# Tuning a minibinder against a CENP-V/GFA domain protein

The target is a CENP-V/GFA domain-containing protein, and the sequence shown may be just one domain of it.

Target sequence: MSTKTTSISGGCACGAIRYEAAAEPIVMLHCHCQDCQKASGGPFSSMVVVPAEAFTFAQGTPRYHASPSEAGGKTNRGFCPDCGTPLVIKPDAAPQIIALRTASLDDQSWFNQQIDVWTSDAHAWDKMDPALPKFEKYPPMG

Starting minibinder, 64 residues: NRERRLRQLEILYEISARFNRTTAEYVASVLKKGDKDAEEKAEKARRANARIQAALRREIEKLQ

Modelled complex:
Amino acid sequence: MSTKTTSISGGCACGAIRYEAAAEPIVMLHCHCQDCQKASGGPFSSMVVVPAEAFTFAQGTPRYHASPSEAGGKTNRGFCPDCGTPLVIKPDAAPQIIALRTASLDDQSWFNQQIDVWTSDAHAWDKMDPALPKFEKYPPMG
Amino acid sequence: NRERRLRQLEILYEISARFNRTTAEYVASVLKKGDKDAEEKAEKARRANARIQAALRREIEKLQ
Repeated sequence: MSTKTTSISGGCACGAIRYEAAAEPIVMLHCHCQDCQKASGGPFSSMVVVPAEAFTFAQGTPRYHASPSEAGGKTNRGFCPDCGTPLVIKPDAAPQIIALRTASLDDQSWFNQQIDVWTSDAHAWDKMDPALPKFEKYPPMG
Repeated sequence: NRERRLRQLEILYEISARFNRTTAEYVASVLKKGDKDAEEKAEKARRANARIQAALRREIEKLQ
């Protein structure tokens, strides 16, 4: 049965960085905070959250930019230093997870958004699905 | 729009359950390694998520 997403892979546009994750997604979300807007170049960042211990970089190493987080500590956004592709997000507040940028996945067709977070930063031109749960900031996750 | 709200709560309940399971596995791994900083953060996350999951279950029961 090929409906499970137990093998996830992706990488940057130039091929220098490759990653793999052997887990079902914990959550698939859009984050509308100002930092995620700047990191994506759009109205939000789209991401798939997986357990950190199921994730590995198979090739290459991203460069990270750290910014303060209201959840505590810093948010570490990994990107390819050669082509600029945003790849991962590692929150200090939740070291058990890593977020994979949806656009960096090899197969994006299975992505199915479940929630919107940080809608307090969203602009009017950011059109959202009204049927999905919305959070003004982060939902409590520890 | 009771049906829409129930569906939204069920989505959130499922997500919370997955986070709780992931956090529990992470705590177990950290305990074996002896990383005290990671252990404290993970235990905090476990307790917070358990409270959220219980609250979501109660809200779902009110609508059913």

The site is mostly loops and strands, rich in proline and other nonpolar residues. It includes the target's I26, V27 and P51, a loop carrying P95 and Q96, and a stretch from A131 to M141. The starting binder, our first lead, lays helix 1 across this surface, while its I52 reaches from helix 2 to target P140.

All structures and binding effects here are predictions, not measurements.

## Design 1: positions 22 and 23

With T to V at position 22 and T to S at position 23, predicted binding is improved. On helix 1, V22 meets target I26, P51 and Q96 as threonine did, but trades a hydroxyl for a methyl, which plausibly suits that largely nonpolar patch. S23 keeps the hydrogen bond to target Q96, and binder Y26 and K41 gain contact with target E53 and P95, respectively. Neither swap is tested alone, and both carry forward in the current lead.

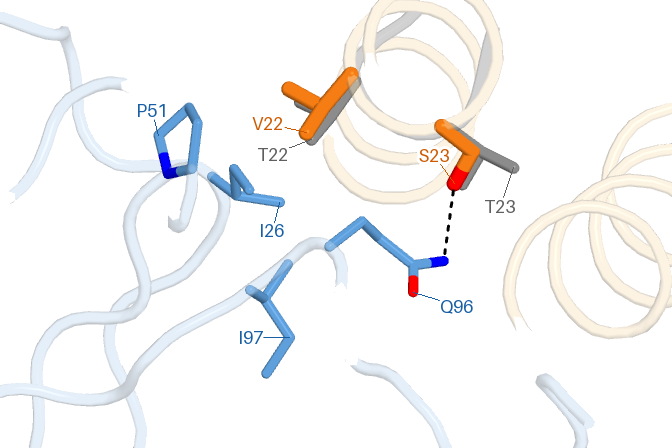
T to V at position 22 and T to S at position 23, with old side chains gray, new ones orange, and target I26, P51, Q96 and I97 blue. Each close-up shows one of several predicted models, with close polar atoms joined by dashes; only those that persist from model to model count as bonds in the text.

## Design 2: positions 22 and 48

Under V to Y at position 22 and A to F at position 48, the interface is expected to become far weaker. Y22 keeps target I26 and P51 but loses Q96, while F48 on helix 2 lies against target P140, M141 and G142. Binder S23 loses its hydrogen bond, and F19 leaves target I97 and M141. The added rings may crowd out existing contacts. The lead stays.

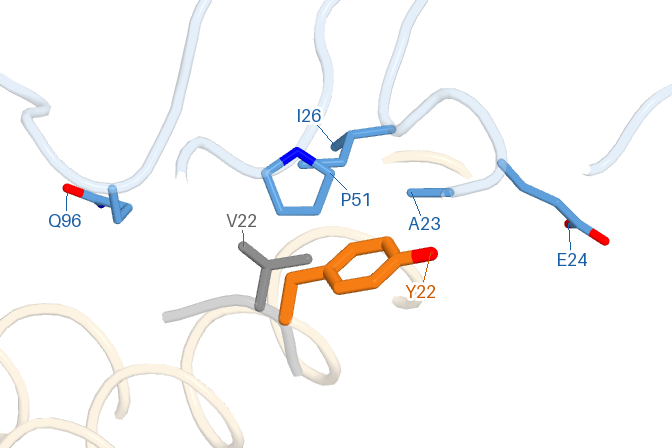
V to Y at position 22, near target I26, P51 and Q96.

## Design 3: positions 4 and 17

For predicted binding, R to M at position 4 with A to E at position 17 is essentially inconsequential. M4 touches target A131 as arginine did, and position 17 stays off the interface. Binder R18 gains a salt bridge to target E24, with no evident net benefit. Neither swap is kept.

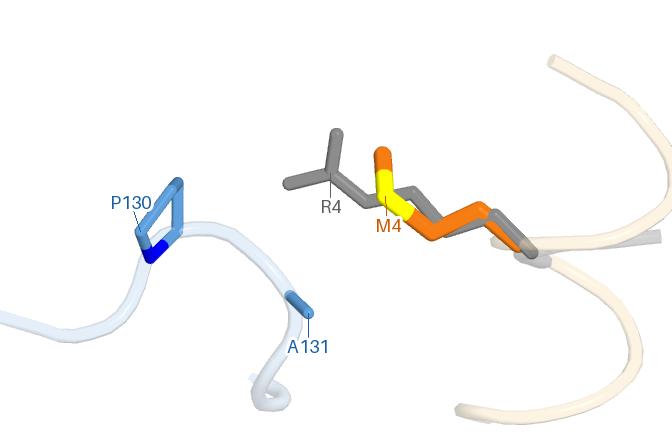
R to M at position 4, beside target P130 and A131.

## Design 4: positions 12 and 18

Modeled here are L to M at position 12 and R to Y at position 18, and they appear to impair binding severely. The binder cannot be placed reliably, so its new contacts are unknown. In the lead, L12 rests on target P133 and F135, while R18 touches target I26 and hydrogen-bonds to the P25 backbone. Disturbing either could be costly, and both swaps are dropped.

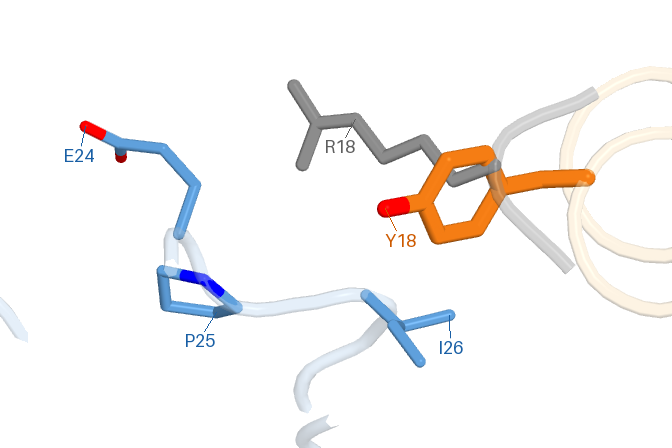
R to Y at position 18, with target E24, P25 and I26.

## Design 5: positions 41, 42 and 45

Per the model, K to I at position 41, A to L at position 42 and A to V at position 45 probably lower affinity sharply. K41 leaned on target P95, and the alanines grazed the target around Q96. None of the replacements holds a contact, and binder F19 loses target Q96 and I97. Branched side chains may fit poorly on this part of helix 2. The lead is unchanged.

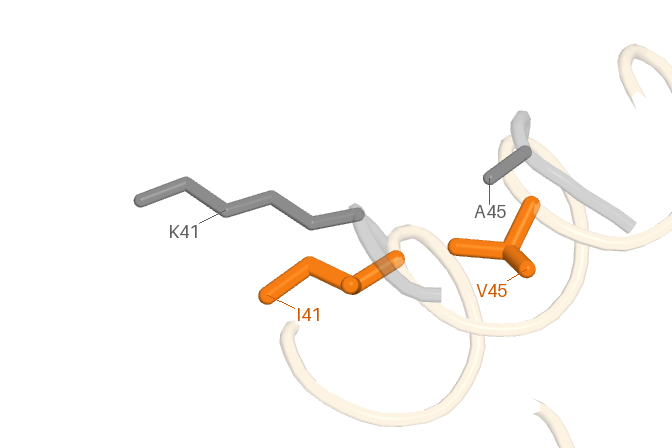
K to I at position 41 and A to V at position 45, with the old binder laid onto the new pose and no target residue close enough to draw.

## Design 6: positions 15 and 23

Assuming the binder acquires I to K at position 15 and S to N at position 23, the complex is predicted to be far less stable. No dependable arrangement emerges. The lead's I15 sits against target V27 and Q114, where burying a charge could be expensive, and asparagine might not reproduce S23's bond to target Q96. Neither swap survives.

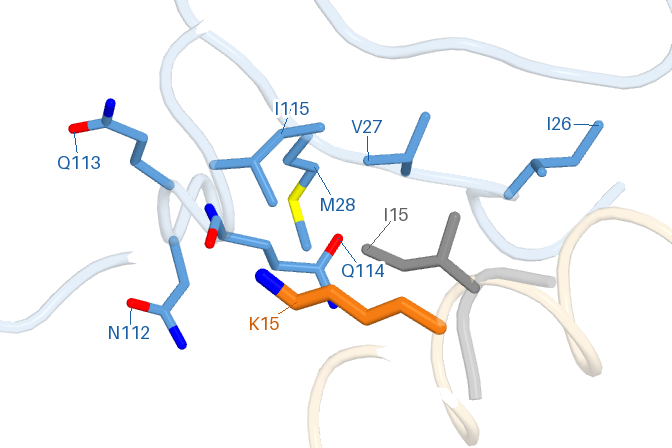
I to K at position 15, laid onto the earlier pose near target V27, Q114 and I115.

## Design 7: positions 10 and 23

With E to R at position 10 and S to T at position 23, modeled binding is impaired. Position 10 engages the target in neither form. T23 still bonds to target Q96, but binder F19 shifts from target Q96 to I26, and Y26 loses target E53. Threonine's extra methyl may nudge its neighbors, though the charge reversal could also matter. The lead keeps E10 and S23.

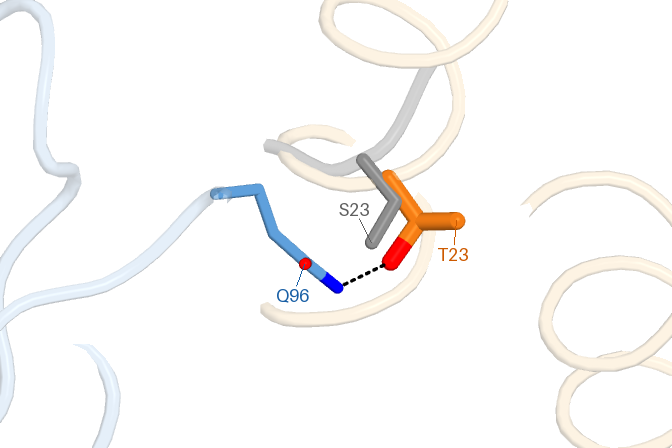
S to T at position 23, next to target Q96.

## Design 8: positions 18, 19 and 22

Under R to Y at position 18, F to A at position 19 and V to S at position 22, the predicted interface becomes far weaker. The binder finds no convincing placement. The original residues together cover target I26, P51, Q96, I97 and M141, so shrinking F19 and V22 while replacing R18 plausibly strips out the middle of the interface. All are discarded.

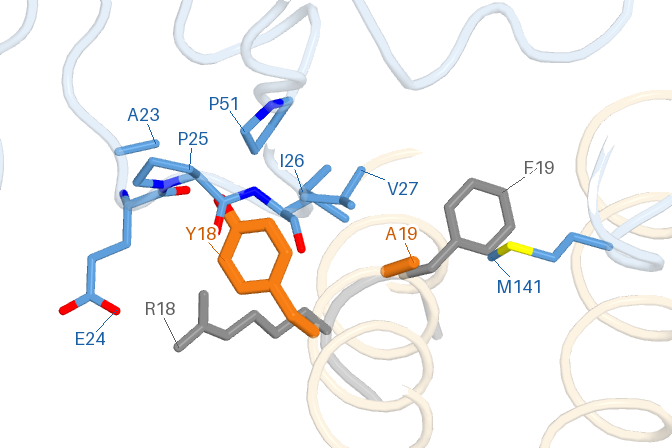
R to Y at position 18 and F to A at position 19, laid onto the earlier pose near target P25, I26 and M141.

## Design 9: positions 8 and 29

For computed binding, Q to A at position 8 with S to K at position 29 is very harmful. A8 still touches target P133 but cannot make glutamine's hydrogen bond to the target's A131 backbone. K29 turns a hydrogen bond with target E53 into a salt bridge, yet binder E25 now sits near that same negative charge. The lost bond and repulsion may outweigh the bridge. The lead holds.

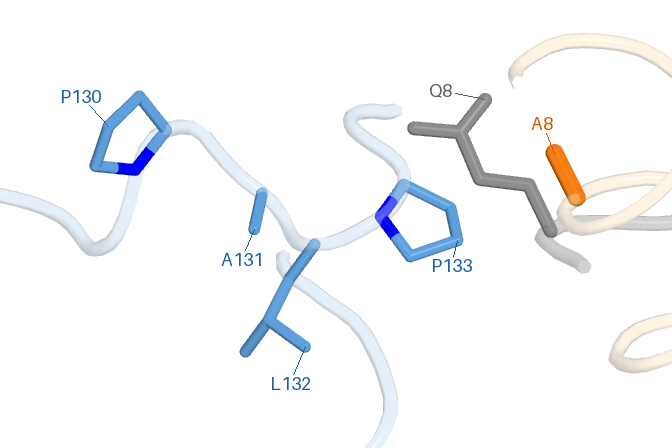
Q to A at position 8, alongside target A131 and P133.

## Design 10: positions 8 and 11

This model carries Q to I at position 8 and I to Y at position 11, which appear to weaken binding greatly. I8 keeps target P133 but forfeits the backbone bond to A131. Y11 gains packing and a hydrogen bond with target Q114, which isoleucine only brushed, while binder F19 slides from target Q96 and M141 toward I26, V27 and V49. Together with design 9, this suggests Q8's bond matters. Both swaps are set aside.

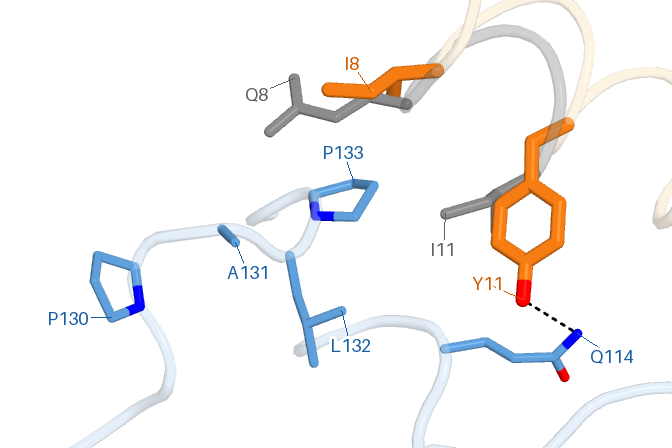
Q to I at position 8 and I to Y at position 11, with target Q114, A131 and P133.

## Design 11: positions 11 and 52

Per the model, I to R at position 11 with I to Y at position 52 probably boosts affinity. R11 makes no lasting target contact. Y52 lies against target P139 and P140, where isoleucine met P140 and M141. Aromatic rings often stack well on proline, making Y52 the likelier contributor, though it is not isolated. This becomes the current lead.

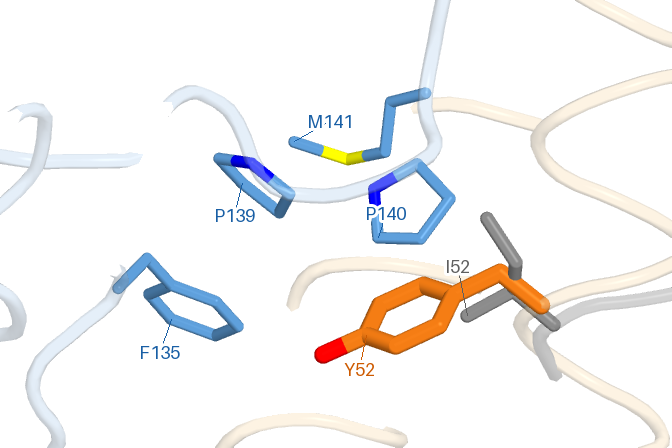
I to Y at position 52, among target F135, P139, P140 and M141.

## Design 12: positions 16, 38 and 52

Given S to A at position 16, A to G at position 38 and Y to R at position 52, the complex is expected to be much less stable. Position 16 remains off the interface, G38 loses alanine's faint touch on target P95, and R52 only skims the target's P139 to M141 loop. Losing the ring may hurt, and glycine could loosen helix 2. None is adopted.

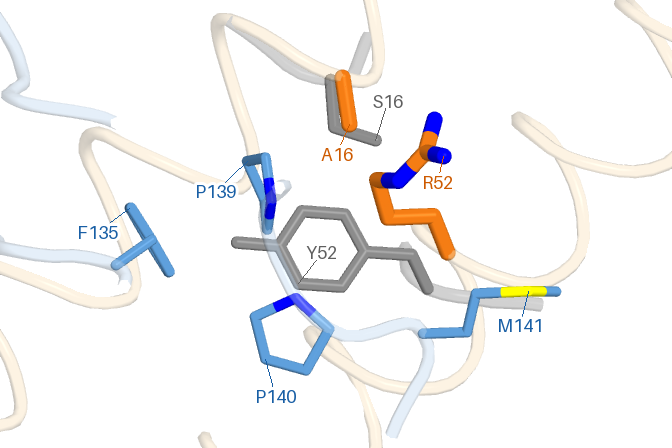
Y to R at position 52 and S to A at position 16, with target F135, P139, P140 and M141.

## Design 13: positions 22 and 26

With V to A at position 22 and Y to W at position 26, predicted binding is badly impaired. A22 reaches target P51 but no longer I26. W26 retains target E53, P95 and Q96 and adds a hydrogen bond to the P95 backbone. However, binder K33 loses its salt bridge to target E53, and K41 leaves target P95. Alanine may be too small, tryptophan too bulky, or both. The lead stands.

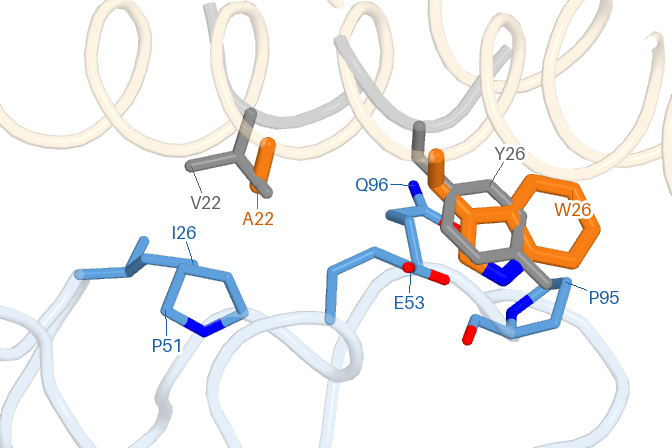
Y to W at position 26 and V to A at position 22, near target I26, P51, E53 and P95.

## Design 14: positions 22, 41 and 52

Under V to T at position 22, K to R at position 41 and Y to I at position 52, the modeled interface becomes much weaker. T22 meets target I26, P51 and Q96, R41 keeps target P95, and I52 holds target P140 without P139. Binder K33's salt bridge also disappears. Two swaps restore starting residues, hinting that valine and the ring contributed to earlier gains. Nothing carries forward.

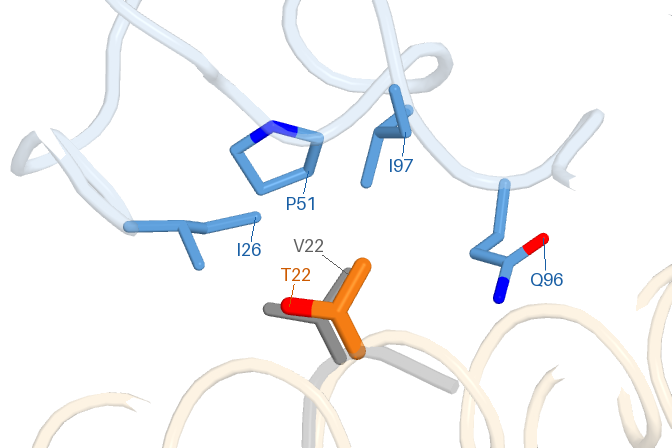
V to T at position 22, with target I26, P51, Q96 and I97.

## Design 15: positions 27, 52 and 53

For predicted binding, combining V to I at position 27, Y to F at position 52 and Q to M at position 53 is beneficial. F52 keeps target P140 and exchanges P139 for F135, an aromatic partner that may suit a ring without a hydroxyl. Positions 27 and 53 stay clear of the target, so contacts cannot explain any part they play. All three swaps enter the current lead.

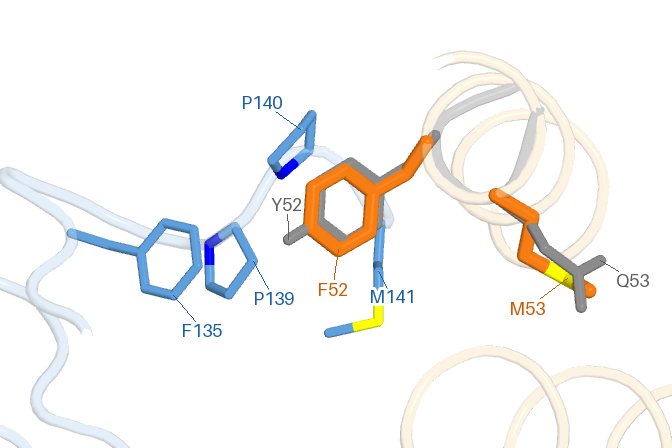
Y to F at position 52 and Q to M at position 53, with target F135, P139 and P140.

## Design 16: positions 15 and 52

Modeled next are I to M at position 15 and F to V at position 52, and they appear to impair binding. M15 keeps target V27 and Q114 and adds I115. V52 touches target P140 and M141 but loses F135. The missing ring is a plausible cause, though methionine's flexibility could cost something too. The lead is retained.

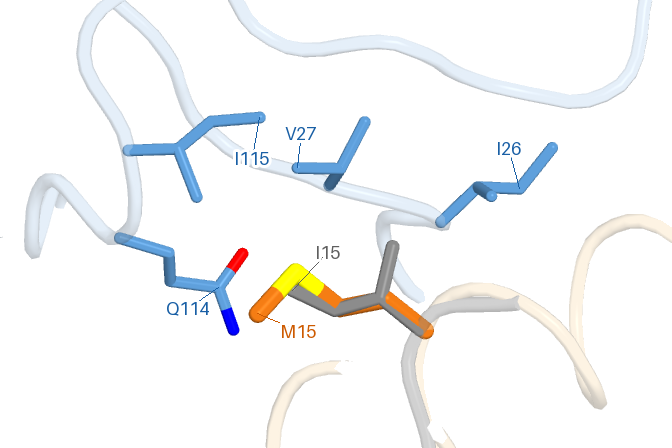
I to M at position 15, beside target V27, Q114 and I115.

## Design 17: positions 8 and 26

Per the model, Q to D at position 8 with Y to I at position 26 probably lowers affinity steeply. The binder's position is too uncertain to read contacts from. Aspartate cannot donate a side-chain hydrogen bond as Q8 can, and isoleucine lacks the ring that spans target E53, P95 and Q96, so either could be responsible. Both are left behind.

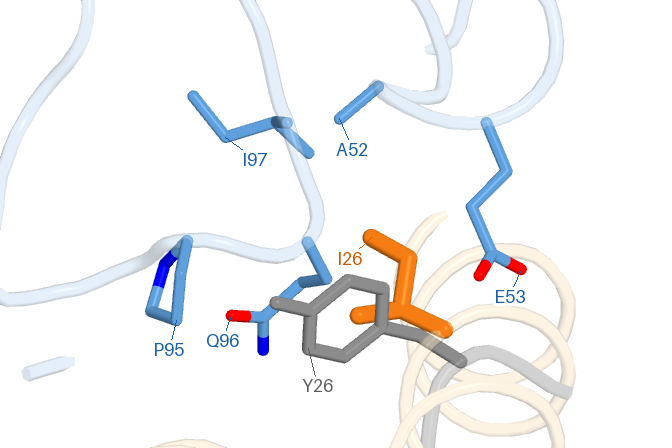
Y to I at position 26, laid onto the earlier pose near target E53, P95 and Q96.

## The final design

Design 15 is the best overall, with a confidently modeled interface and far better predicted binding than the start. Its changed residues are R11, V22, S23, I27, F52 and M53.

Final sequence: NRERRLRQLERLYEISARFNRVSAEYIASVLKKGDKDAEEKAEKARRANARFMAALRREIEKLQ

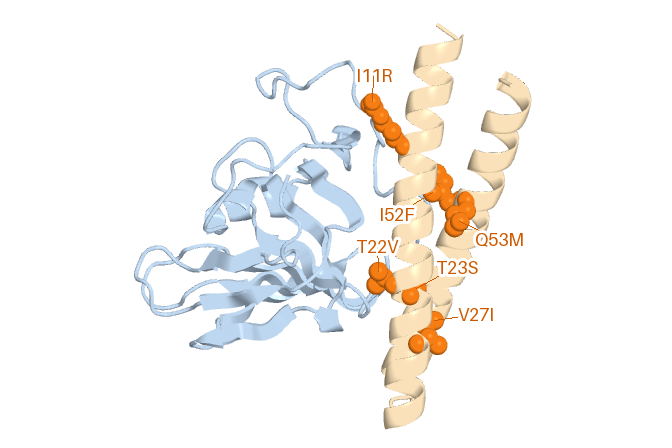
The final complex, with the target pale blue, the binder pale orange and side chains that differ from the start as orange spheres.

## What this target wants

Every design combines swaps, so preferences at single positions are inferences. Along helix 1, the predictions favor a nonpolar stripe: L12 on target P133 and F135, I15 on target V27 and Q114, F19 on target Q96 and I97, and a compact valine at 22 on target I26 and P51. They also favor tyrosine at 26 over target P95 and Q96, and an aromatic ring at 52 against target P140, with phenylalanine in the best design.

Polar contacts frame that core. Binder Q8 and R18 bond to the target backbone, at A131 and I26 in the final model. A small S23 bonds to target Q96, while S29 and K33 engage target E53.

The predictions disfavor designs that replace Q8 or R18, put charge at 15 or 52, shrink F19, move away from valine at 22, or enlarge the alanines at 42, 45 and 48. Several weaker designs gain a hydrogen bond or salt bridge, so weigh any new contact against those it displaces.